Mutating a minibinder against an archaeal SWIM-type domain protein

The target, from a SWIM-type domain-containing protein of a Candidatus Bathyarchaeota archaeon: MYVKLGGCTSRRKSFISKYYDVLAEFNVSRRVVNKALKYLIDRKITISNFNIEQGNVKTVKLLFPSETREDLTHTLVIGEYGVKCDCEASALRGYICSHIVAGLIILDMFFKSVGREFSIRSFPQLHKYIKEHGGNKS

The starting binder, 67 residues long: QSFKEMKKEMDKNFKLAQKELEKEYGEEFDYDEELAKYILGLAVAMDPSMASLKNAKNFLYFILVDQ

A model of the two together, with the target as the first chain:
Amino acid sequence: MYVKLGGCTSRRKSFISKYYDVLAEFNVSRRVVNKALKYLIDRKITISNFNIEQGNVKTVKLLFPSETREDLTHTLVIGEYGVKCDCEASALRGYICSHIVAGLIILDMFFKSVGREFSIRSFPQLHKYIKEHGGNKS
Amino acid sequence: QSFKEMKKEMDKNFKLAQKELEKEYGEEFDYDEELAKYILGLAVAMDPSMASLKNAKNFLYFILVDQ
Repeated sequence: MYVKLGGCTSRRKSFISKYYDVLAEFNVSRRVVNKALKYLIDRKITISNFNIEQGNVKTVKLLFPSETREDLTHTLVIGEYGVKCDCEASALRGYICSHIVAGLIILDMFFKSVGREFSIRSFPQLHKYIKEHGGNKS
Repeated sequence: QSFKEMKKEMDKNFKLAQKELEKEYGEEFDYDEELAKYILGLAVAMDPSMASLKNAKNFLYFILVDQ
């Protein structure tokens, strides 16, 4: 397929937009997904620890700057035994916060890149989180 | 191997991988190249083998072709 001639690209690849539908299945709004994507776009995510063995997530620890306090960071941990985020939306309300969404996107891209099967839809640690904390209910 | 050397290798292999895919599919991809590099850089920080040409190409294939 030839791309359009004449200097205007009408088919810009949006490799991050596919996550809206996946996360909507868990009642995660577009606004929350947009916040997660903004962390990626603005390059604000710090990797503190990362251990994945043969398709098994042993631990992934990510740090996010707080939106409201410049000296505060929020910590996300995705490990063998579950998901934990210390932000208010997660820790107090049990929501799937933008930090969790960002972590899931990073894992999805990582696993797909190394040719391993991974699905946010069937990720056991996410389902455990929802069972234990309630997730996003209307 | 220092992180600076690894980032240089990653950036080189990112360009090579992109050229190989564009040749293979006969088209020039229009995408947020700097965001893609950032995400690959996160993966390299987690697993240095992601800086290799093979894994950089798999990454770009996933984000540009296999959507």

The site was a largely hydrophobic surface formed by target F15, L40, I41, I47, F50, M109 and F110, with basic residues around it. The binder covered it with helices 2 and 3 and the loop between them, while its short strand lay against target R12 and K13. All structures and binding outcomes here were computed, not measured. Each design was compared with the best so far, called the reference. Residues belong to the binder unless marked as the target's.

The first design, Y31->M/A43->M, raised predicted affinity and became the reference. In helix 2, A43 had only grazed target F110, whereas methionine reached both target M109 and F110, plausibly filling hydrophobic space that alanine left open. In the strand, M31 gave up the tyrosine's faint contacts. The pose also shifted: N58 gained a hydrogen bond to the backbone of target S113, and D30 lost its salt bridge to target R12. Neither mutation could be credited alone.

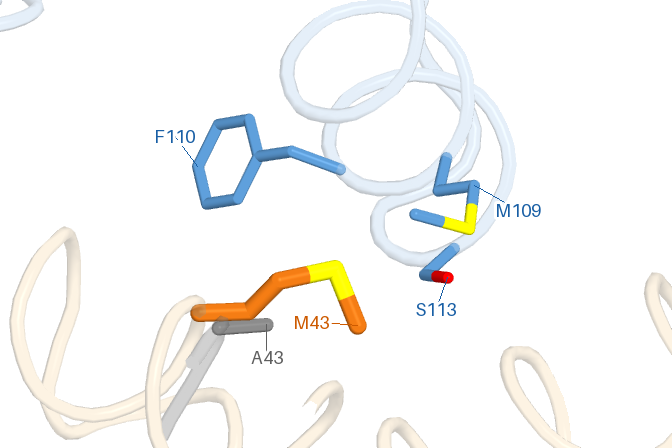
A43->M beside target M109, F110 and S113, with the old side chain gray, the new one orange and target residues blue. Only one of the repeated predictions is pictured each time, with dashes for its possible hydrogen bonds; the text goes by what most predictions agree on, which may be fewer bonds.

With M43->Y/M46->R/F62->W, predicted affinity fell sharply, and no reliable pose emerged. In the reference, M43 and M46 shared target F110, M46 also met target I47, F50 and I106, and F62 in helix 3 lay against target F15, M109 and K112. A charge among those hydrophobic groups, or crowding by the larger rings, could have been responsible.

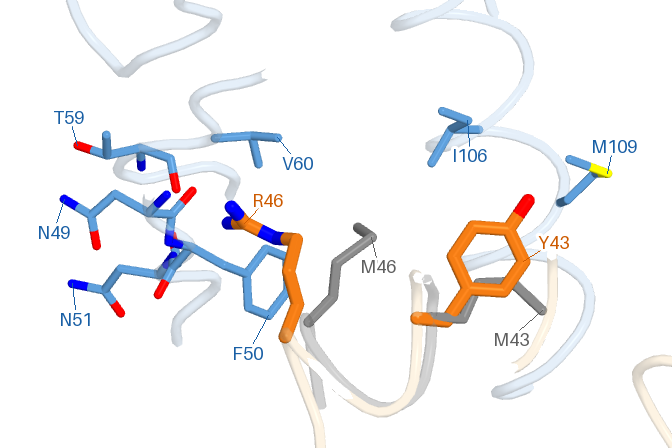
M46->R and M43->Y laid onto the earlier pose, near target F50, I106 and M109.

Introducing E34->V/L35->M into the reference weakened modelled binding. In helix 2, V34 rested against target R43, which the glutamate had only brushed, and M35 met target I41 just as leucine had. The pose shifted, but these contacts did not explain the loss.

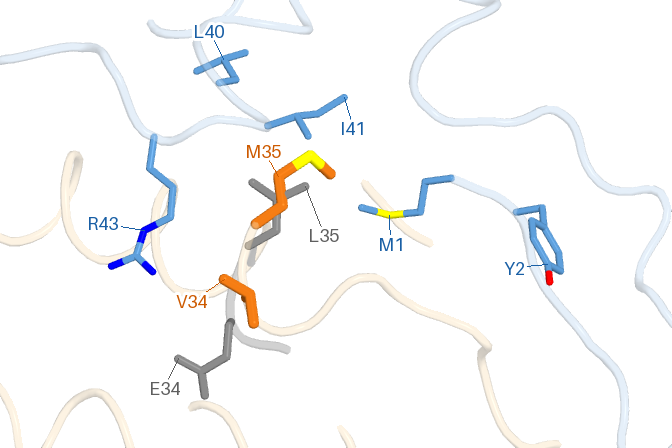
L35->M and E34->V near target L40, I41 and R43.

By the model's reckoning, E27->F/M43->A bound far more weakly than the reference. The binder could not be placed with confidence. Loop residue E27 had held no steady contact, so removing the methionine from target M109 and F110 seemed the likelier cause, although the new phenylalanine may have contributed.

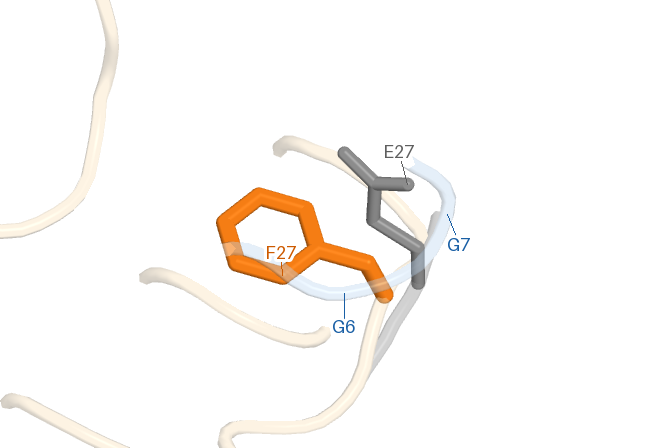
E27->F laid onto the earlier pose, near target G6 and G7.

For L35->E/A45->K, predicted affinity went up, and both mutations were carried forward. E35 leaned on target I41 as leucine had, and K45, further along helix 2, stayed at the fringe of target I47 and F50. An acid might suit the basic rim of the site, but no new contact accounted for the gain.

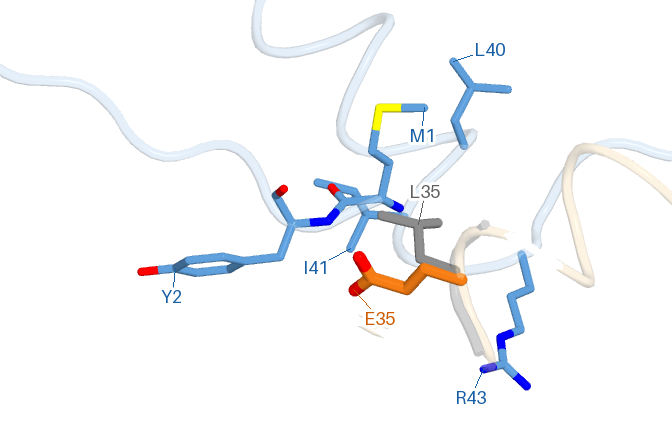
L35->E near target L40, I41 and R43.

With D30->A/F62->K, computed affinity dropped steeply, leaving no trustworthy pose. D30 had by now formed a salt bridge with target K4, which alanine could not make. F62 had sat among target F15, K18, M109 and K112, where lysine would replace an aromatic surface with a positive charge beside two others. Either change could have been costly.

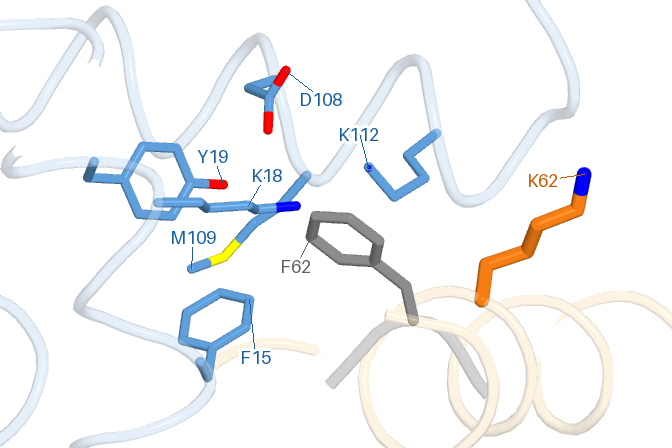
F62->K among target F15, K18, M109 and K112.

Putting D30->P/M46->I/F62->L into the reference greatly weakened predicted binding. Again the pose was uncertain. Proline removed both the charge that paired with target K4 and a backbone NH in the strand. Branched isoleucine may have lacked methionine's reach toward target I106 and F110, and leucine offered target F15 no aromatic partner.

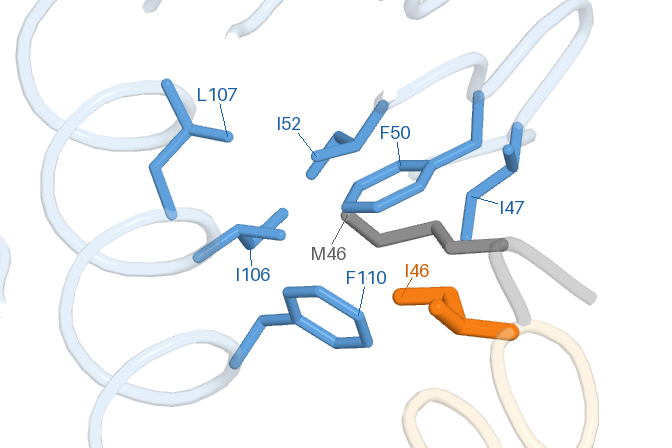
M46->I among target I47, F50, I106 and F110.

The model rated A36->F/G41->S/F62->Y a stronger binder, and it became the reference. A36 in helix 2 had made no steady contact, but phenylalanine reached target V3, K4, L5 and F15. Y62 preserved the old ring's packing and added a hydrogen bond to target D108, plus one involving backbone with target K18. S41, like the glycine, had no lasting partner. Both the wider hydrophobic contact and the added hydroxyl were plausible sources of the gain.

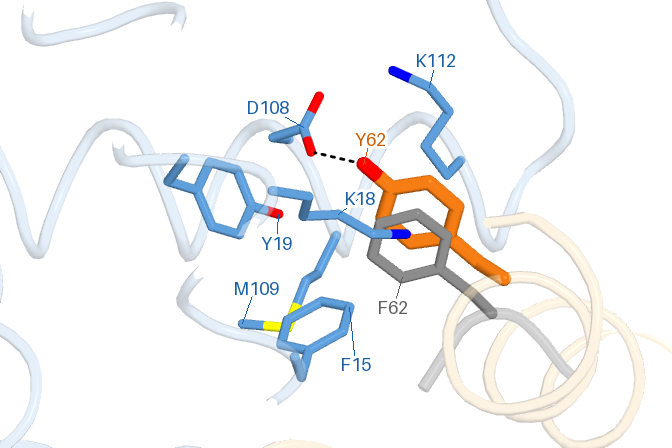
F62->Y among target F15, K18, D108, M109 and K112.

Next came A56->V/I63->V, which improved predicted affinity and was kept as the reference. Both positions lay in helix 3. Residue 56 had no steady target contact before or after, and V63 rested on target F15 as isoleucine had. Elsewhere, N55 gained contact with target V114 while F36 lost target F15. The benefit may have been indirect, through a small resettling of the helix.

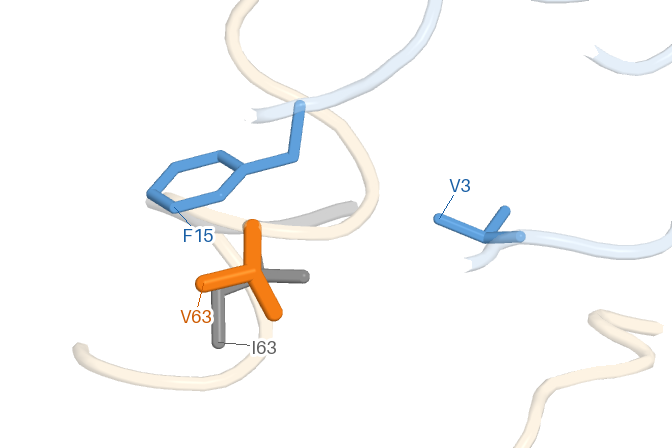
I63->V near target V3 and F15.

With D30->V/F59->Q, expected affinity fell a long way, and no dependable complex was found. In the current reference, D30 paired backbone to backbone with target M1 and V3 and lay against target Y2. Valine could in principle make the same hydrogen bonds, and F59 in helix 3 had only skimmed target M109 and S113, so the contacts gave no clear explanation.

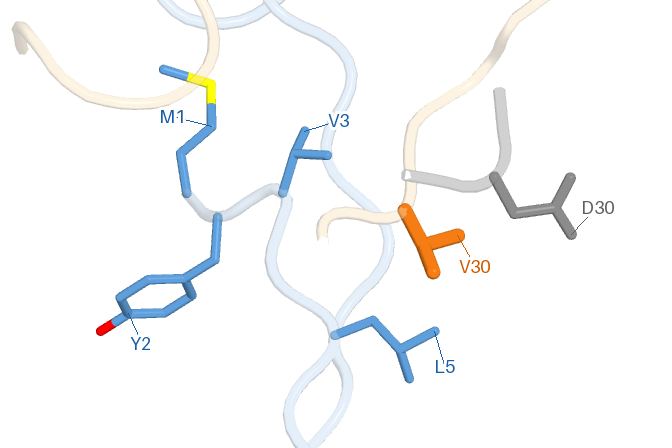
D30->V beside target M1, Y2, V3 and L5.

When D32->V/N55->L/D66->E was introduced, modelled binding weakened. Loop residue 32 traded its backbone hydrogen bond with target V3 for packing against target R12, and D30 also lost its bond to target V3. L55 stayed on target V114, while E66 replaced a backbone hydrogen bond to target K18 with a salt bridge. Another salt bridge formed between E27 and target R11. The result suggested that the strand pairing was worth more than the added charge pairs.

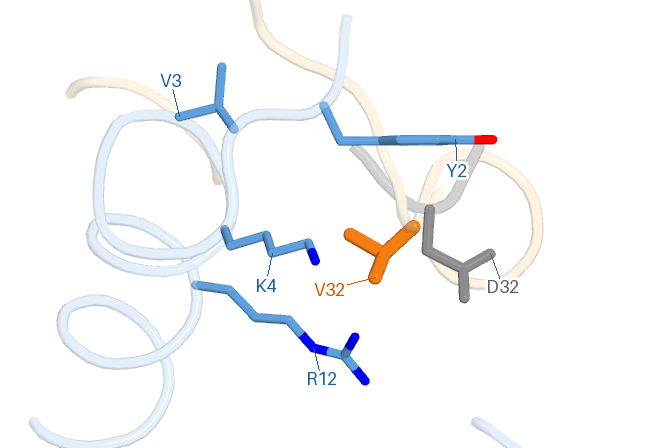
D32->V near target Y2, V3, K4 and R12.

By the model's estimate, E34->D/L64->V bound about as well as the reference, which was retained. The shorter acid lost the salt bridge to target R43. V64 in helix 3 still touched target V3 but dropped a backbone hydrogen bond to target R12. New packing, of E35 on target I41 and Y62 on target K18, may have compensated.

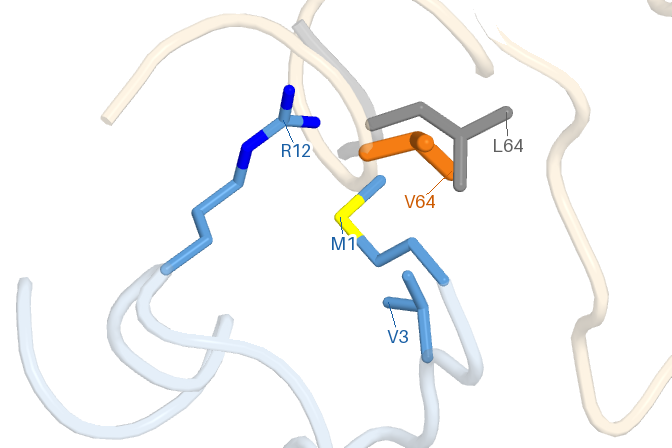
L64->V near target M1, V3 and R12.

For E35->D/M50->Q, predicted affinity was essentially flat, and the reference stood. D35 exchanged a hydrogen bond to the backbone of target L5 for packing on that residue and a salt bridge with target R43. In the loop, Q50 stayed against target F110 and hydrogen-bonded to target S113, suggesting that this position tolerated a polar side chain of similar length. Gains along the strand came with losses elsewhere, including the contact of M46 with target F110.

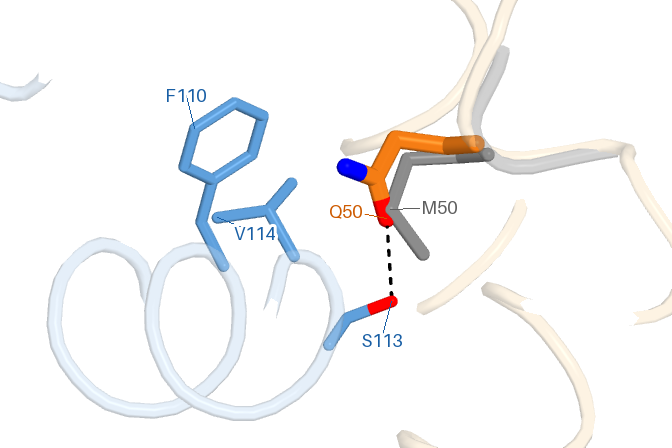
M50->Q beside target F110, S113 and V114.

With K45->L/N58->L/F59->L, computed affinity fell heavily. Residue 45 remained marginal to target I47. Both new leucines in helix 3 touched target S113, but L58 could not reproduce the asparagine's hydrogen bond to its backbone. M50, N55 and Y62 also lost packing against target F110, V114 and D108, respectively. Losing that bond or the F59 ring may have unsettled the helix.

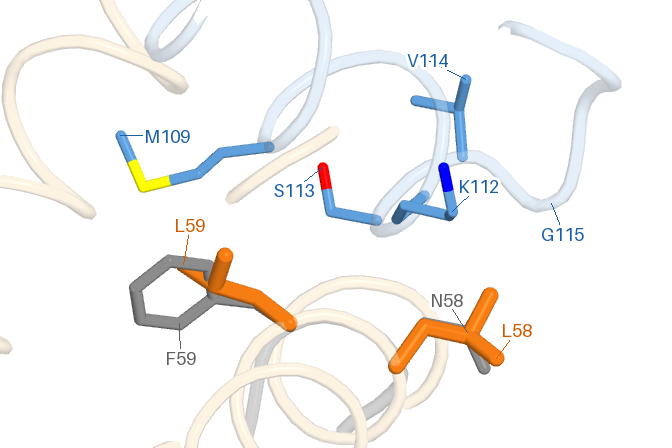
N58->L and F59->L near target M109, K112, S113 and V114.

Introducing M31->V/N55->L left predicted binding essentially unchanged, and neither mutation was kept. Residue 31 still made only glancing contact with target V3, and leucine lay on target V114 as asparagine had. Making that contact more hydrophobic brought no evident reward, which also made N55->L an unlikely sole cause of the earlier loss with D32->V and D66->E.

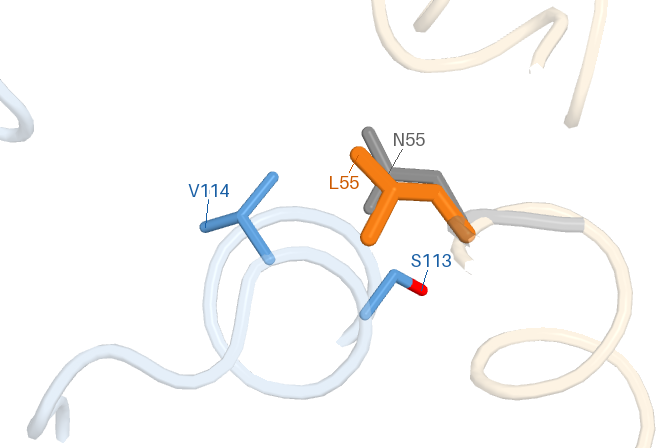
N55->L beside target S113 and V114.

The model judged M31->I/L42->I/M46->L a much weaker binder than the reference. I31 had no steady contact, and I42 kept the leucine's contact with target I47. L46 still met target I47 and F50 but no longer reached target I106 and F110. This pointed to methionine's long, unbranched chain as the better fit across the patch, although the mutation was not tested alone.

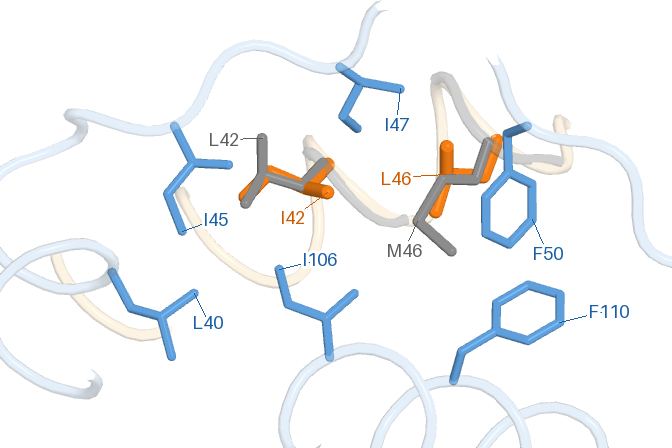
M46->L and L42->I among target I47, F50, I106 and F110.

For F59->V/D66->R, predicted affinity was far down, with no convincing pose. D66, near the binder's C terminus, had made a backbone hydrogen bond with target K18, and arginine there might have repelled the lysine. F59 had only light contact with target M109 and S113, so any cost of shrinking it may have arisen within the binder.

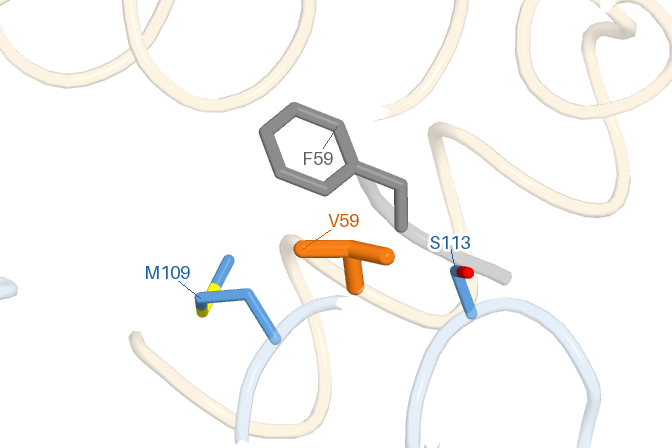
F59->V near target M109 and S113.

With E27->K/F59->N, modelled affinity dropped greatly, and the binder had no reliable placement. E27 formed a salt bridge with target R12 in this reference, so lysine would have turned an attraction into a repulsion. This was also another large loss accompanying replacement of F59. Its ring perhaps supported the binder's helices, a role that its slight target contacts could not reveal.

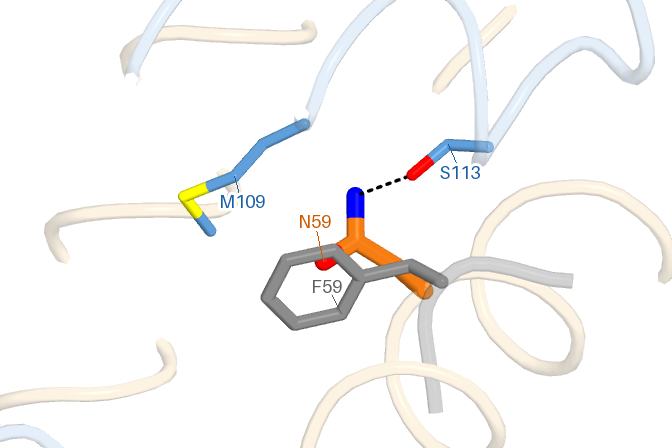
F59->N near target M109 and S113.

The best design overall was the reference established by A56->V/I63->V. It carried Y31->M/L35->E/A36->F/G41->S/A43->M/A45->K/A56->V/F62->Y/I63->V, had a confidently modelled interface, and was predicted to bind far better than the start.

Its sequence: QSFKEMKKEMDKNFKLAQKELEKEYGEEFDMDEEEFKYILSLMVKMDPSMASLKNVKNFLYYVLVDQ

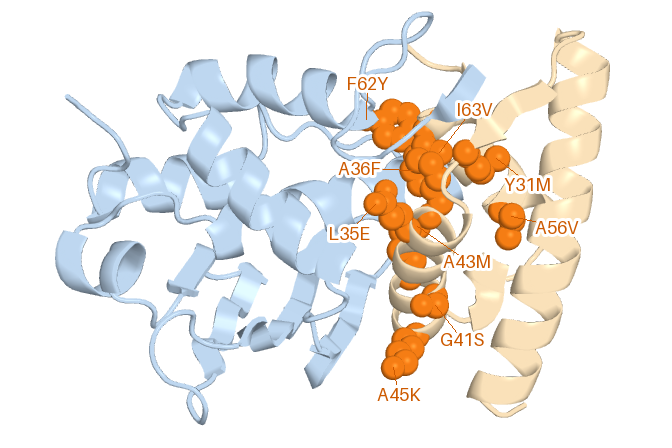
The whole final complex, with the target pale blue, the binder pale orange and side chains that differ from the start as orange spheres.

Taken together, the predictions favored a hydrophobic face on helix 2 with enough reach: F36 against target V3 and L5, methionine at 43 against target M109 and F110, and methionine at 46 spanning target I47, F50, I106 and F110, supported by Y38, I39 and L42. On helix 3 they favored tyrosine at 62, combining aromatic packing with a hydrogen bond to target D108, along with N58 bonded to the backbone of target S113 and phenylalanine retained at 59. At the edge, they favored backbone pairing of D30 and D32 with the target's first strand, and an acid at 27 facing target R12.

Positions 31, 34, 35, 50, 55 and 64 accepted some substitutions with little predicted cost. The changes to avoid were positive charge in the hydrophobic patch or beside the basic rim, branched replacements for M46, loss of the ring at 59 or 62, and replacement of D30 or D32. Because every design combined mutations, these preferences remained inferences about the individual positions.